# A nanobody against a bacterial DUF4351 domain-containing protein

The target, a bacterial DUF4351 domain-containing protein or one domain of it: MELEEMLGRKRQEEGRVQGRQEGRVELLTKLLRLKFGALDAETERRVQGADEVELDRWAERVLTAERLADVFA

The starting binder, a nanobody of 118 residues: QVQLQESGGGLVQAGGSLRLSCAASGTDFSDDVFGWYRQAPGKEREFVATIDEVDNTLYADSVKGRFTISRDNAKNTVYLQMNSLKPEDTAVYYCAVLSEETPEGAYWGQGTQVTVSS

Here is the predicted structure of the unmutated complex.
Amino acid sequence: MELEEMLGRKRQEEGRVQGRQEGRVELLTKLLRLKFGALDAETERRVQGADEVELDRWAERVLTAERLADVFA
Amino acid sequence: QVQLQESGGGLVQAGGSLRLSCAASGTDFSDDVFGWYRQAPGKEREFVATIDEVDNTLYADSVKGRFTISRDNAKNTVYLQMNSLKPEDTAVYYCAVLSEETPEGAYWGQGTQVTVSS
């Protein structure tokens, strides 16, 4: 496998990982809006910056949380 | 009137597979966010998986890599494919459509029992 082909495959994989993360962020944002209504900009930025572990943890909490802050605690 | 009917539960040996189905009516299925939740006796209902209208998904950490949520808009049906089942997966499984119109945040089906024997 030539170097140029290897670099092209790496760029493709990086794009797939970023796309899945962006979709997961969009879904968590929808869950939060459905339960808590409109989100302020700080909350949207926090979700946008979340890593995979944070997204999973927050998704598990959304239905049981009484307040928005409890999702992030 | 929102109605959700789960099916596909049953008794299965550890390591086995099941596919749950959730038939939905009274909703705008193609625009809705659906999920699967489960409840074991004496425990709180817990999140399993959720899917939105463009097939973004989220999973509980305990089921990642083993369970897959999917949807078929032509059949107004949501699925949960459960592979590599463990006794700790034993629970009543509930389909939900997420809604801010209820205090619980969702409309729920009646549930289907999944029992995984060792």

## The site

The nanobody sat against a helical surface. There the target offered the hydrophobic side chains of Leu27, Leu28, Leu31, Leu34, Ala59, Val62 and Leu63, along with basic Arg24, Lys30 and Lys35 and acidic Glu26, Glu52, Asp56 and Glu60. The binder met this surface with its framework and its three variable loops, CDR1, CDR2 and CDR3.

Every structure and outcome you will see was computed rather than measured, so take each as a presumably reasonable guess. A script chose the replacements, and each design was built on and compared with the best so far, which I'll call the incumbent. Numbering runs sequentially along each chain, without an antibody scheme.

## The loops around target Leu27 and Leu34

The first design paired Val33Ile in CDR1 with Ser99Tyr in CDR3. Val33 had rested against target Leu34, which Ser99 only grazed. Once both were introduced, the nanobody became a tighter binder in the prediction, and this design became the incumbent. Ile33 now lay against target Leu27 and Lys30, while Tyr99 still only brushed Leu34. The longer isoleucine may have fitted the helix better, but neither replacement was tried alone.

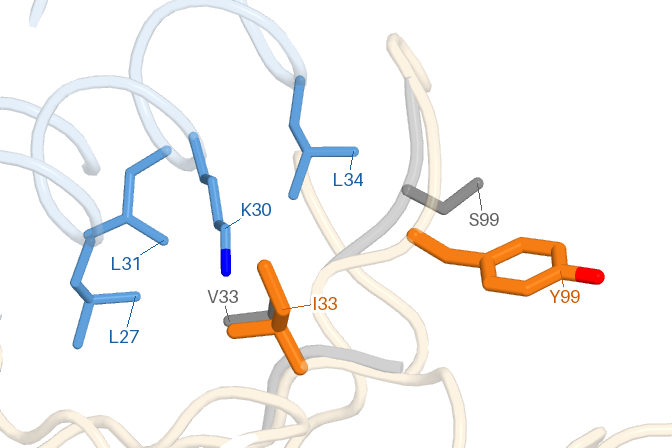
Val33Ile and Ser99Tyr, with old side chains in gray, new ones in orange, and target Leu27, Lys30, Leu31 and Leu34 in blue. Only one of the repeated predictions is pictured each time, with dashes for its possible hydrogen bonds; the text goes by what most predictions agree on, which may be fewer bonds.

Next came Leu58Tyr with Glu101Asp. Leu58, in CDR2, had nestled among target Arg24, Leu27, Leu28 and Ala59, and Glu101, in CDR3, had leaned on target Leu34 and Lys35. According to the structural model, the pair greatly decreased binding, and the incumbent stayed. Tyr58 hydrogen-bonded to the backbone of target Arg24, but Asp101 found no lasting partner, the binder shifted, and its Lys64 lost a salt bridge to target Glu52. Perhaps the ring was too bulky, the aspartate too short, or both.

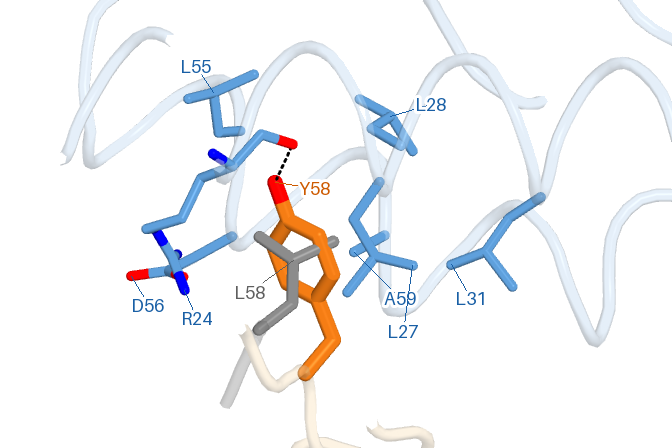
Leu58Tyr among target Arg24, Leu27, Leu28, Leu55 and Ala59.

Gly105Phe changed a CDR3 residue that had made no consistent contact with the target. Once it was in the sequence, predicted affinity was higher, and the replacement was carried forward. The new ring reached target Leu34, Lys35 and Val62, and binder Arg45 came against target Leu63. Glycine has no side chain to offer, so phenylalanine probably helped by covering hydrophobic surface that had been left open.

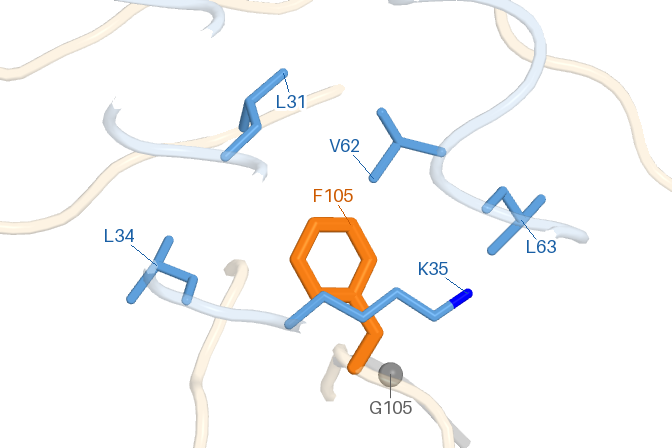
Gly105Phe beside target Leu34, Lys35, Val62 and Leu63.

## Target Leu31 and the CDR2 face

The following design combined Ile51Val, Asp52Glu, Leu98Phe and Phe105Trp. Ile51 had skimmed target Leu27, while Asp52 had touched that leucine and formed a salt bridge with target Lys30. Leu98 had grazed target Leu31 and Leu34, and Phe105 had covered target Leu34, Lys35 and Val62. The predicted outcome was a large loss of affinity, and the set was dropped. Phe98 reached target Leu31 and Trp105 added target Leu63. Glu52 kept the bridge to Lys30 but left Leu27, and binder Glu53 lost its own bridge to that lysine. Disturbing these acids may have outweighed the added packing.

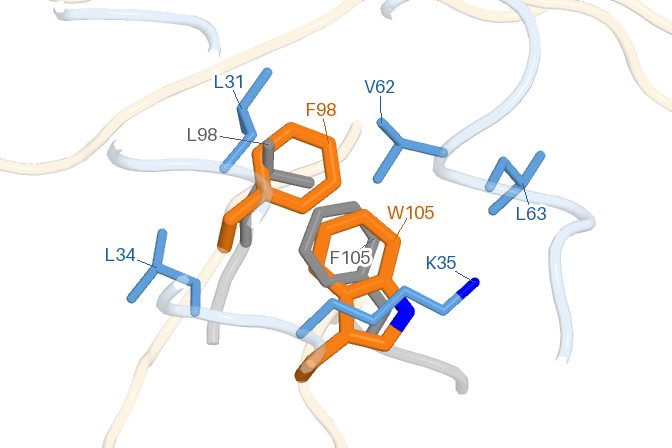
Phe105Trp and Leu98Phe with target Leu31, Leu34, Lys35, Val62 and Leu63.

Leu98Phe was then tried alone, replacing the leucine that hardly reached target Leu31 and Leu34. With it introduced, the modelled binder became neither appreciably tighter nor weaker, so the incumbent stood. Phe98 settled on Leu31, while binder Arg45 left target Leu63. This replacement by itself therefore seemed unlikely to explain the previous loss.

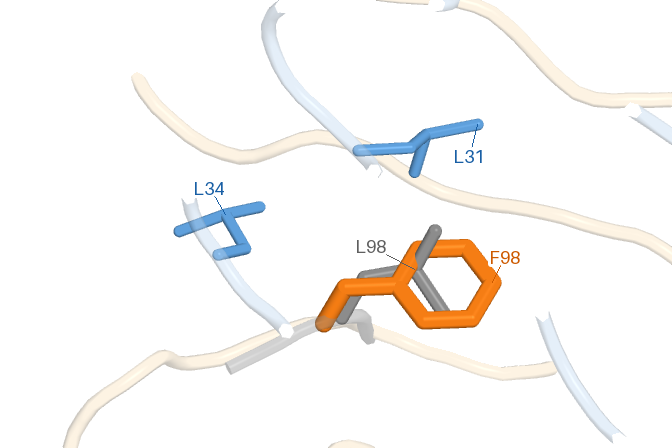
Leu98Phe next to target Leu31 and Leu34.

Leu58Ile exchanged the leucine among target Arg24, Leu27, Leu28 and Ala59 for its isomer. According to the model, this left binding essentially unaffected, and it was not adopted. Ile58 kept the same neighbours, and binder Asn56 hydrogen-bonded to the backbone of target Gly23. The pocket apparently accepted either branching pattern at this size.

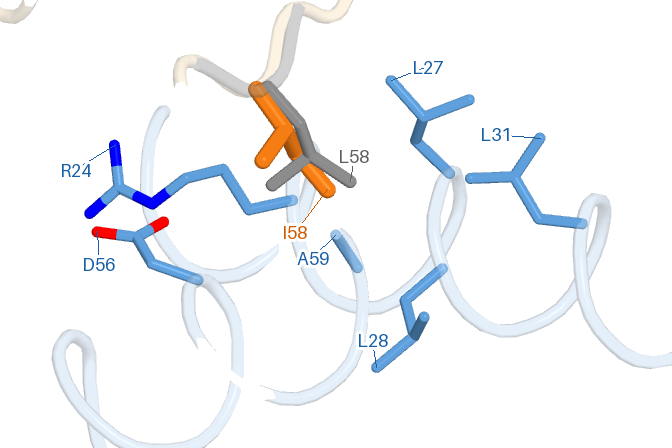
Leu58Ile among target Arg24, Leu27, Leu28 and Ala59.

Asp52Glu, Asn56Ser, Tyr59Ala and Phe105Tyr came together. On the target, Asp52 had engaged Leu27 and Lys30, Asn56 had touched Gly23 and Leu27, Tyr59 had brushed Asp56, and Phe105 had covered Leu34, Lys35 and Val62. With all four in the sequence, expected affinity was far lower, and none was kept. The binder could not be placed reliably, so there were no contacts to explain the loss.

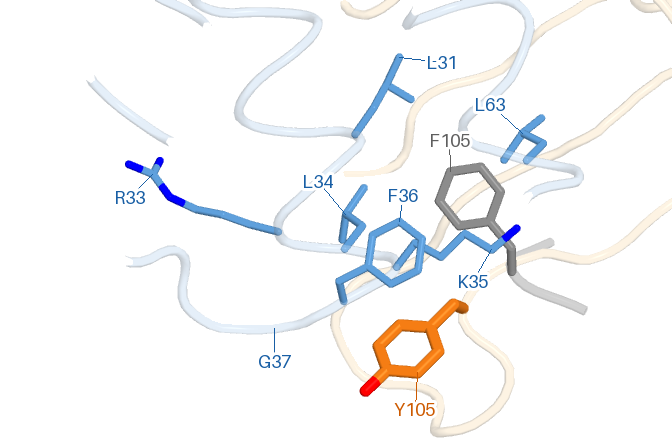
Phe105Tyr with target Leu31, Leu34, Lys35 and Leu63.

Another design joined Asp52Asn to Glu100Arg. Asp52 had touched target Leu27 and paired with target Lys30, and Glu100 had rested on target Leu34. The predicted outcome was a steep loss of affinity, leaving the incumbent in place. Both new residues kept their leucine contacts, but neutral Asn52 could not form the salt bridge. That was a plausible cause, although an arginine near this lysine-bearing helix may also have been unfavorable.

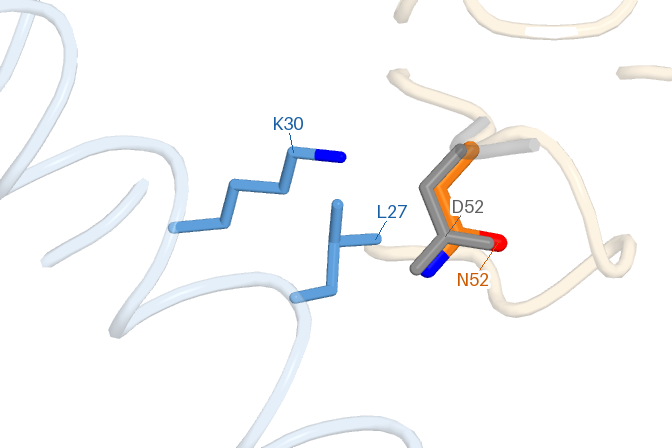
Asp52Asn facing target Leu27 and Lys30.

Then came Asp55Gly, Leu58Ile, Leu98Phe and Tyr99Phe. Asp55 and Tyr99 had no persistent target contact in the incumbent, Leu58 occupied its pocket by target Leu27 and Leu28, and Leu98 skimmed target Leu31 and Leu34. Once these were introduced, the nanobody became a tighter binder by prediction, and all four passed into the new incumbent.

Ile58 added target Asp56 to its neighbours and Phe98 lay on Leu31, while Gly55 made no regular contact and Phe99 just brushed Leu34. Binder Glu101 gained a backbone-to-backbone hydrogen bond with Leu34 and contact with target Lys35, and binder Phe105 reached target Leu63. Since Leu58Ile and Leu98Phe had each been about neutral alone, the gain presumably came from the other two or from the combination, perhaps through a better-seated CDR3.

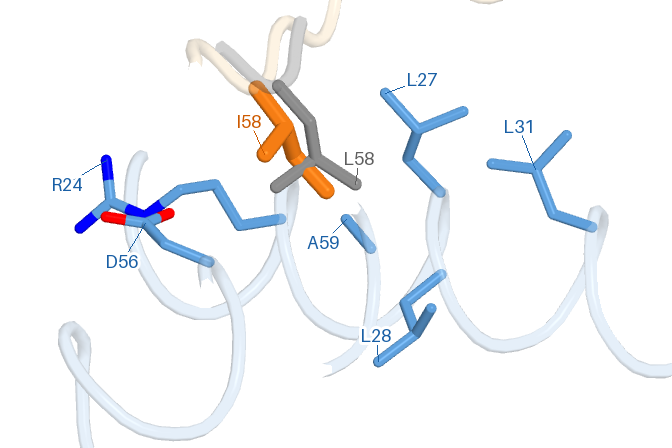
Leu58Ile with target Arg24, Leu27, Leu28, Asp56 and Ala59.

## CDR3 along target Leu31, Leu34 and Lys35

Phe98Tyr added a hydroxyl to the ring resting on target Leu31. According to the structural model, it decreased binding, and Phe98 was retained. Tyr98 still touched Leu31, but binder Glu101 lost its backbone bond to target Leu34 and its contact with target Lys35. A hydroxyl is costly to bury without a partner, and accommodating it may have nudged the loop.

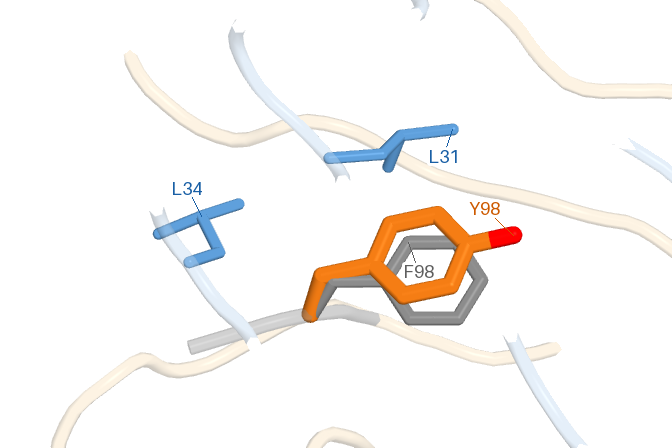
Phe98Tyr beside target Leu31 and Leu34.

Tyr59Leu and Ala106Tyr altered residues that had only grazed target Asp56 and Leu63, respectively. Once they were in the sequence, computed affinity was lower, and both were set aside. Tyr106 pressed against Leu63, while Leu59 remained marginal. Elsewhere, binder Asp61 came near the like-charged Asp56, and binder Glu101 left target Lys35. Those changes may have cost more than the new contact supplied, though neither replacement could be singled out.

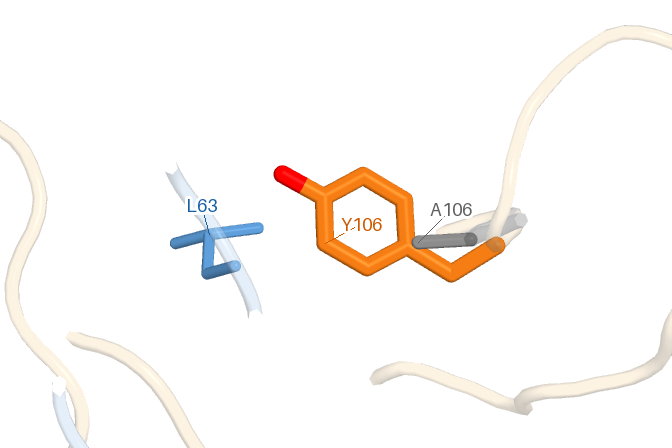
Ala106Tyr next to target Leu63.

Glu101Ser shortened the residue that bonded to the backbone of target Leu34 and leaned on target Lys35. The predicted outcome was no real change in affinity, and the incumbent remained. Ser101 preserved both interactions, although binder Asp61 lost its backbone hydrogen bond to target Glu60. A bond between backbones needs no particular side chain, which probably explained why the charge was dispensable.

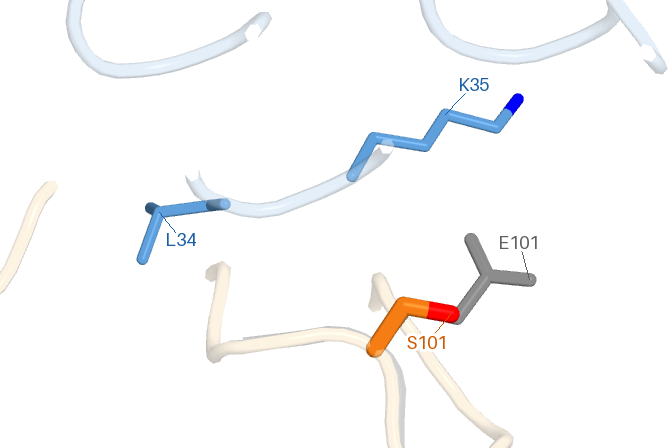
Glu101Ser alongside target Leu34 and Lys35.

## CDR1 and CDR2 against target Leu27 and Lys30

Ile33Glu was paired with Ile58Asn. Ile33 had lain across target Leu27, Lys30 and Leu31, and Ile58 among target Arg24, Leu27, Leu28, Asp56 and Ala59. Once the pair was introduced, the nanobody became a much weaker binder in the prediction, and both isoleucines stayed. No dependable bound arrangement emerged. My inference is that polar groups were poor partners for these leucines, though I can't divide the loss between the two positions.

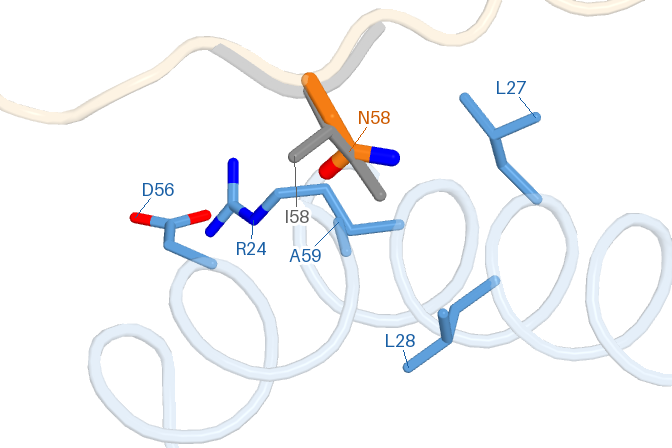
Ile58Asn, laid onto the earlier design's pose, with target Arg24, Leu27, Leu28, Asp56 and Ala59.

The next design carried Ile33Pro, Glu53Asp, Ile58Leu and Glu101Asp. The isoleucines had held the contacts just described, Glu53 had bridged to target Lys30, and Glu101 had engaged target Leu34 and Lys35. According to the model, the set sharply decreased binding, and it was discarded. Pro33 traded target Leu27 for Leu34, Leu58 let go of target Asp56, and Asp101 had no stable contact. Asp53 kept its bridge to Lys30, but binder Asp52 lost its own. Proline's rigid backbone or the detachment at position 101 could have contributed.

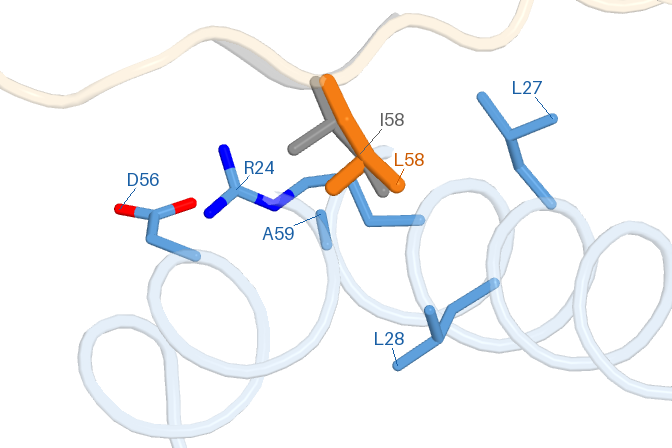
Ile58Leu among target Arg24, Leu27, Leu28, Asp56 and Ala59.

Glu53Asp alone shortened one of the acids paired with target Lys30. With it in the sequence, expected affinity was about unchanged, so the incumbent kept Glu53. The salt bridge survived, and target Glu26 gained a hydrogen bond from binder Asn56 while coming close to the like charge of binder Asp52. Either acid seemed able to serve at position 53.

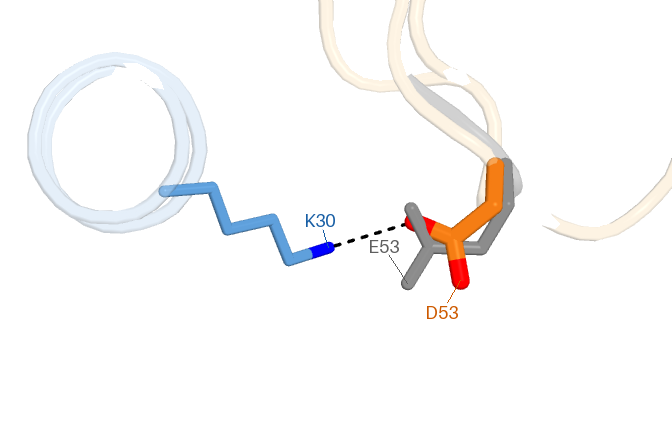
Glu53Asp facing target Lys30.

## CDR3 between target Leu34 and Leu63

Phe105Met replaced the ring that by now spanned target Leu31, Leu34, Lys35, Val62 and Leu63. The predicted outcome was a loss of affinity, and phenylalanine stayed. Met105 held those contacts except Leu34, while binder Glu101 lost its hold on Leu34 and Lys35. A flexible chain probably filled this space and supported the loop less well than a flat, rigid ring.

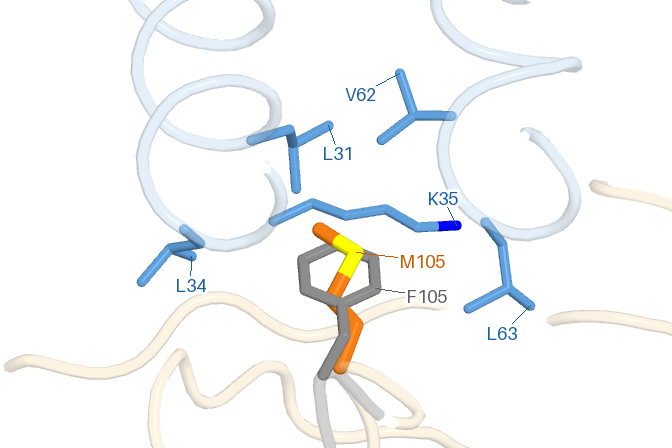
Phe105Met with target Leu31, Leu34, Lys35, Val62 and Leu63.

Phe99Ser, Glu100Asp, Glu101Asp and Phe105Leu all fell within CDR3. Phe99 and Glu100 had lightly touched target Leu34, Glu101 had engaged target Leu34 and Lys35, and Phe105 had spanned the patch just described. Once they were introduced, the modelled binder became weaker, and the incumbent stood. Asp100 rested on Leu34, but Ser99 and Asp101 had no lasting contacts, and Leu105 missed target Leu31 and Val62. The smaller side chains plausibly covered too little, though their separate effects were unresolved.

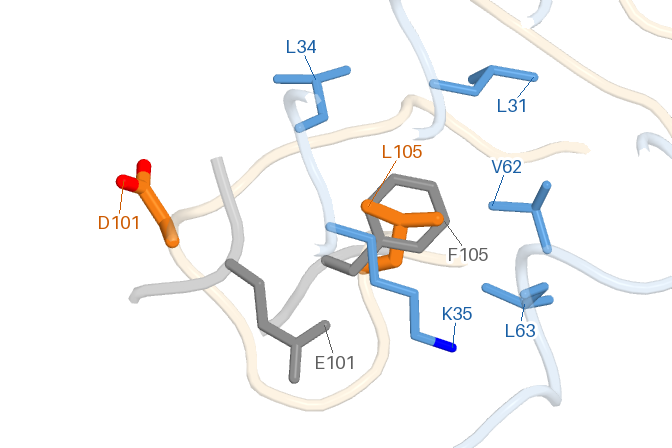
Phe105Leu and Glu101Asp with target Leu31, Leu34, Lys35, Val62 and Leu63.

## The whole interface

The best design overall had this sequence: QVQLQESGGGLVQAGGSLRLSCAASGTDFSDDIFGWYRQAPGKEREFVATIDEVGNTIYADSVKGRFTISRDNAKNTVYLQMNSLKPEDTAVYYCAVFFEETPEFAYWGQGTQVTVSS

It differed from the start by Val33Ile, Asp55Gly, Leu58Ile, Leu98Phe, Ser99Phe and Gly105Phe. Its predicted binding was far better than the starting nanobody's, and its interface was modelled with confidence.

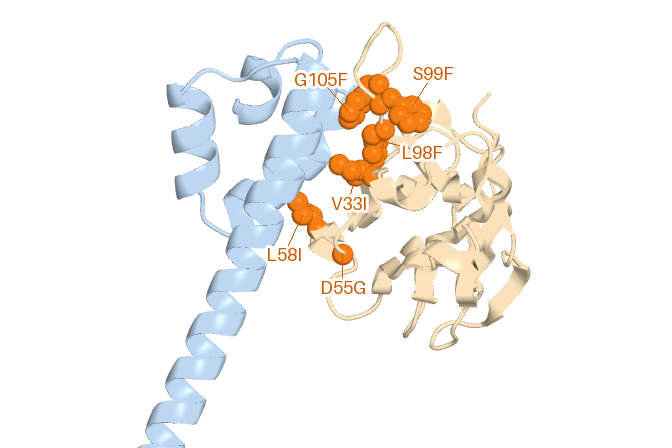
The final complex, with the target in pale blue, the binder in pale orange, and side chains that differ from the start as orange spheres.

So what did this target want from a binder? The predictions favored well-fitted hydrophobic cover for its leucines. The clearest case was binder position 105, where phenylalanine outperformed both glycine and methionine. Position 58 accepted leucine or isoleucine, and position 98 leucine or phenylalanine. Isoleucine appeared to suit position 33, though it was never tested alone.

Around that core, the favored designs kept acids at binder positions 52 and 53 facing target Lys30, with aspartate at 52 and either acid tolerated at 53. Glutamate or serine at binder position 101 supported the backbone bond to target Leu34. The framework contacts were never varied: binder Tyr37 and Trp108 met target Leu63, binder Phe47 and Asp61 met target Glu60, and binder Lys64 paired with target Glu52 and Asp56.

The predictions argued against tyrosine at binder position 98. Less certainly, because these came only in combinations, they also disfavored glutamate or proline at 33, glutamate or asparagine at 52, tyrosine or asparagine at 58, and aspartate at 101. Overall, they favored new hydrophobic contact that left the surrounding salt bridges and the seating of CDR3 intact.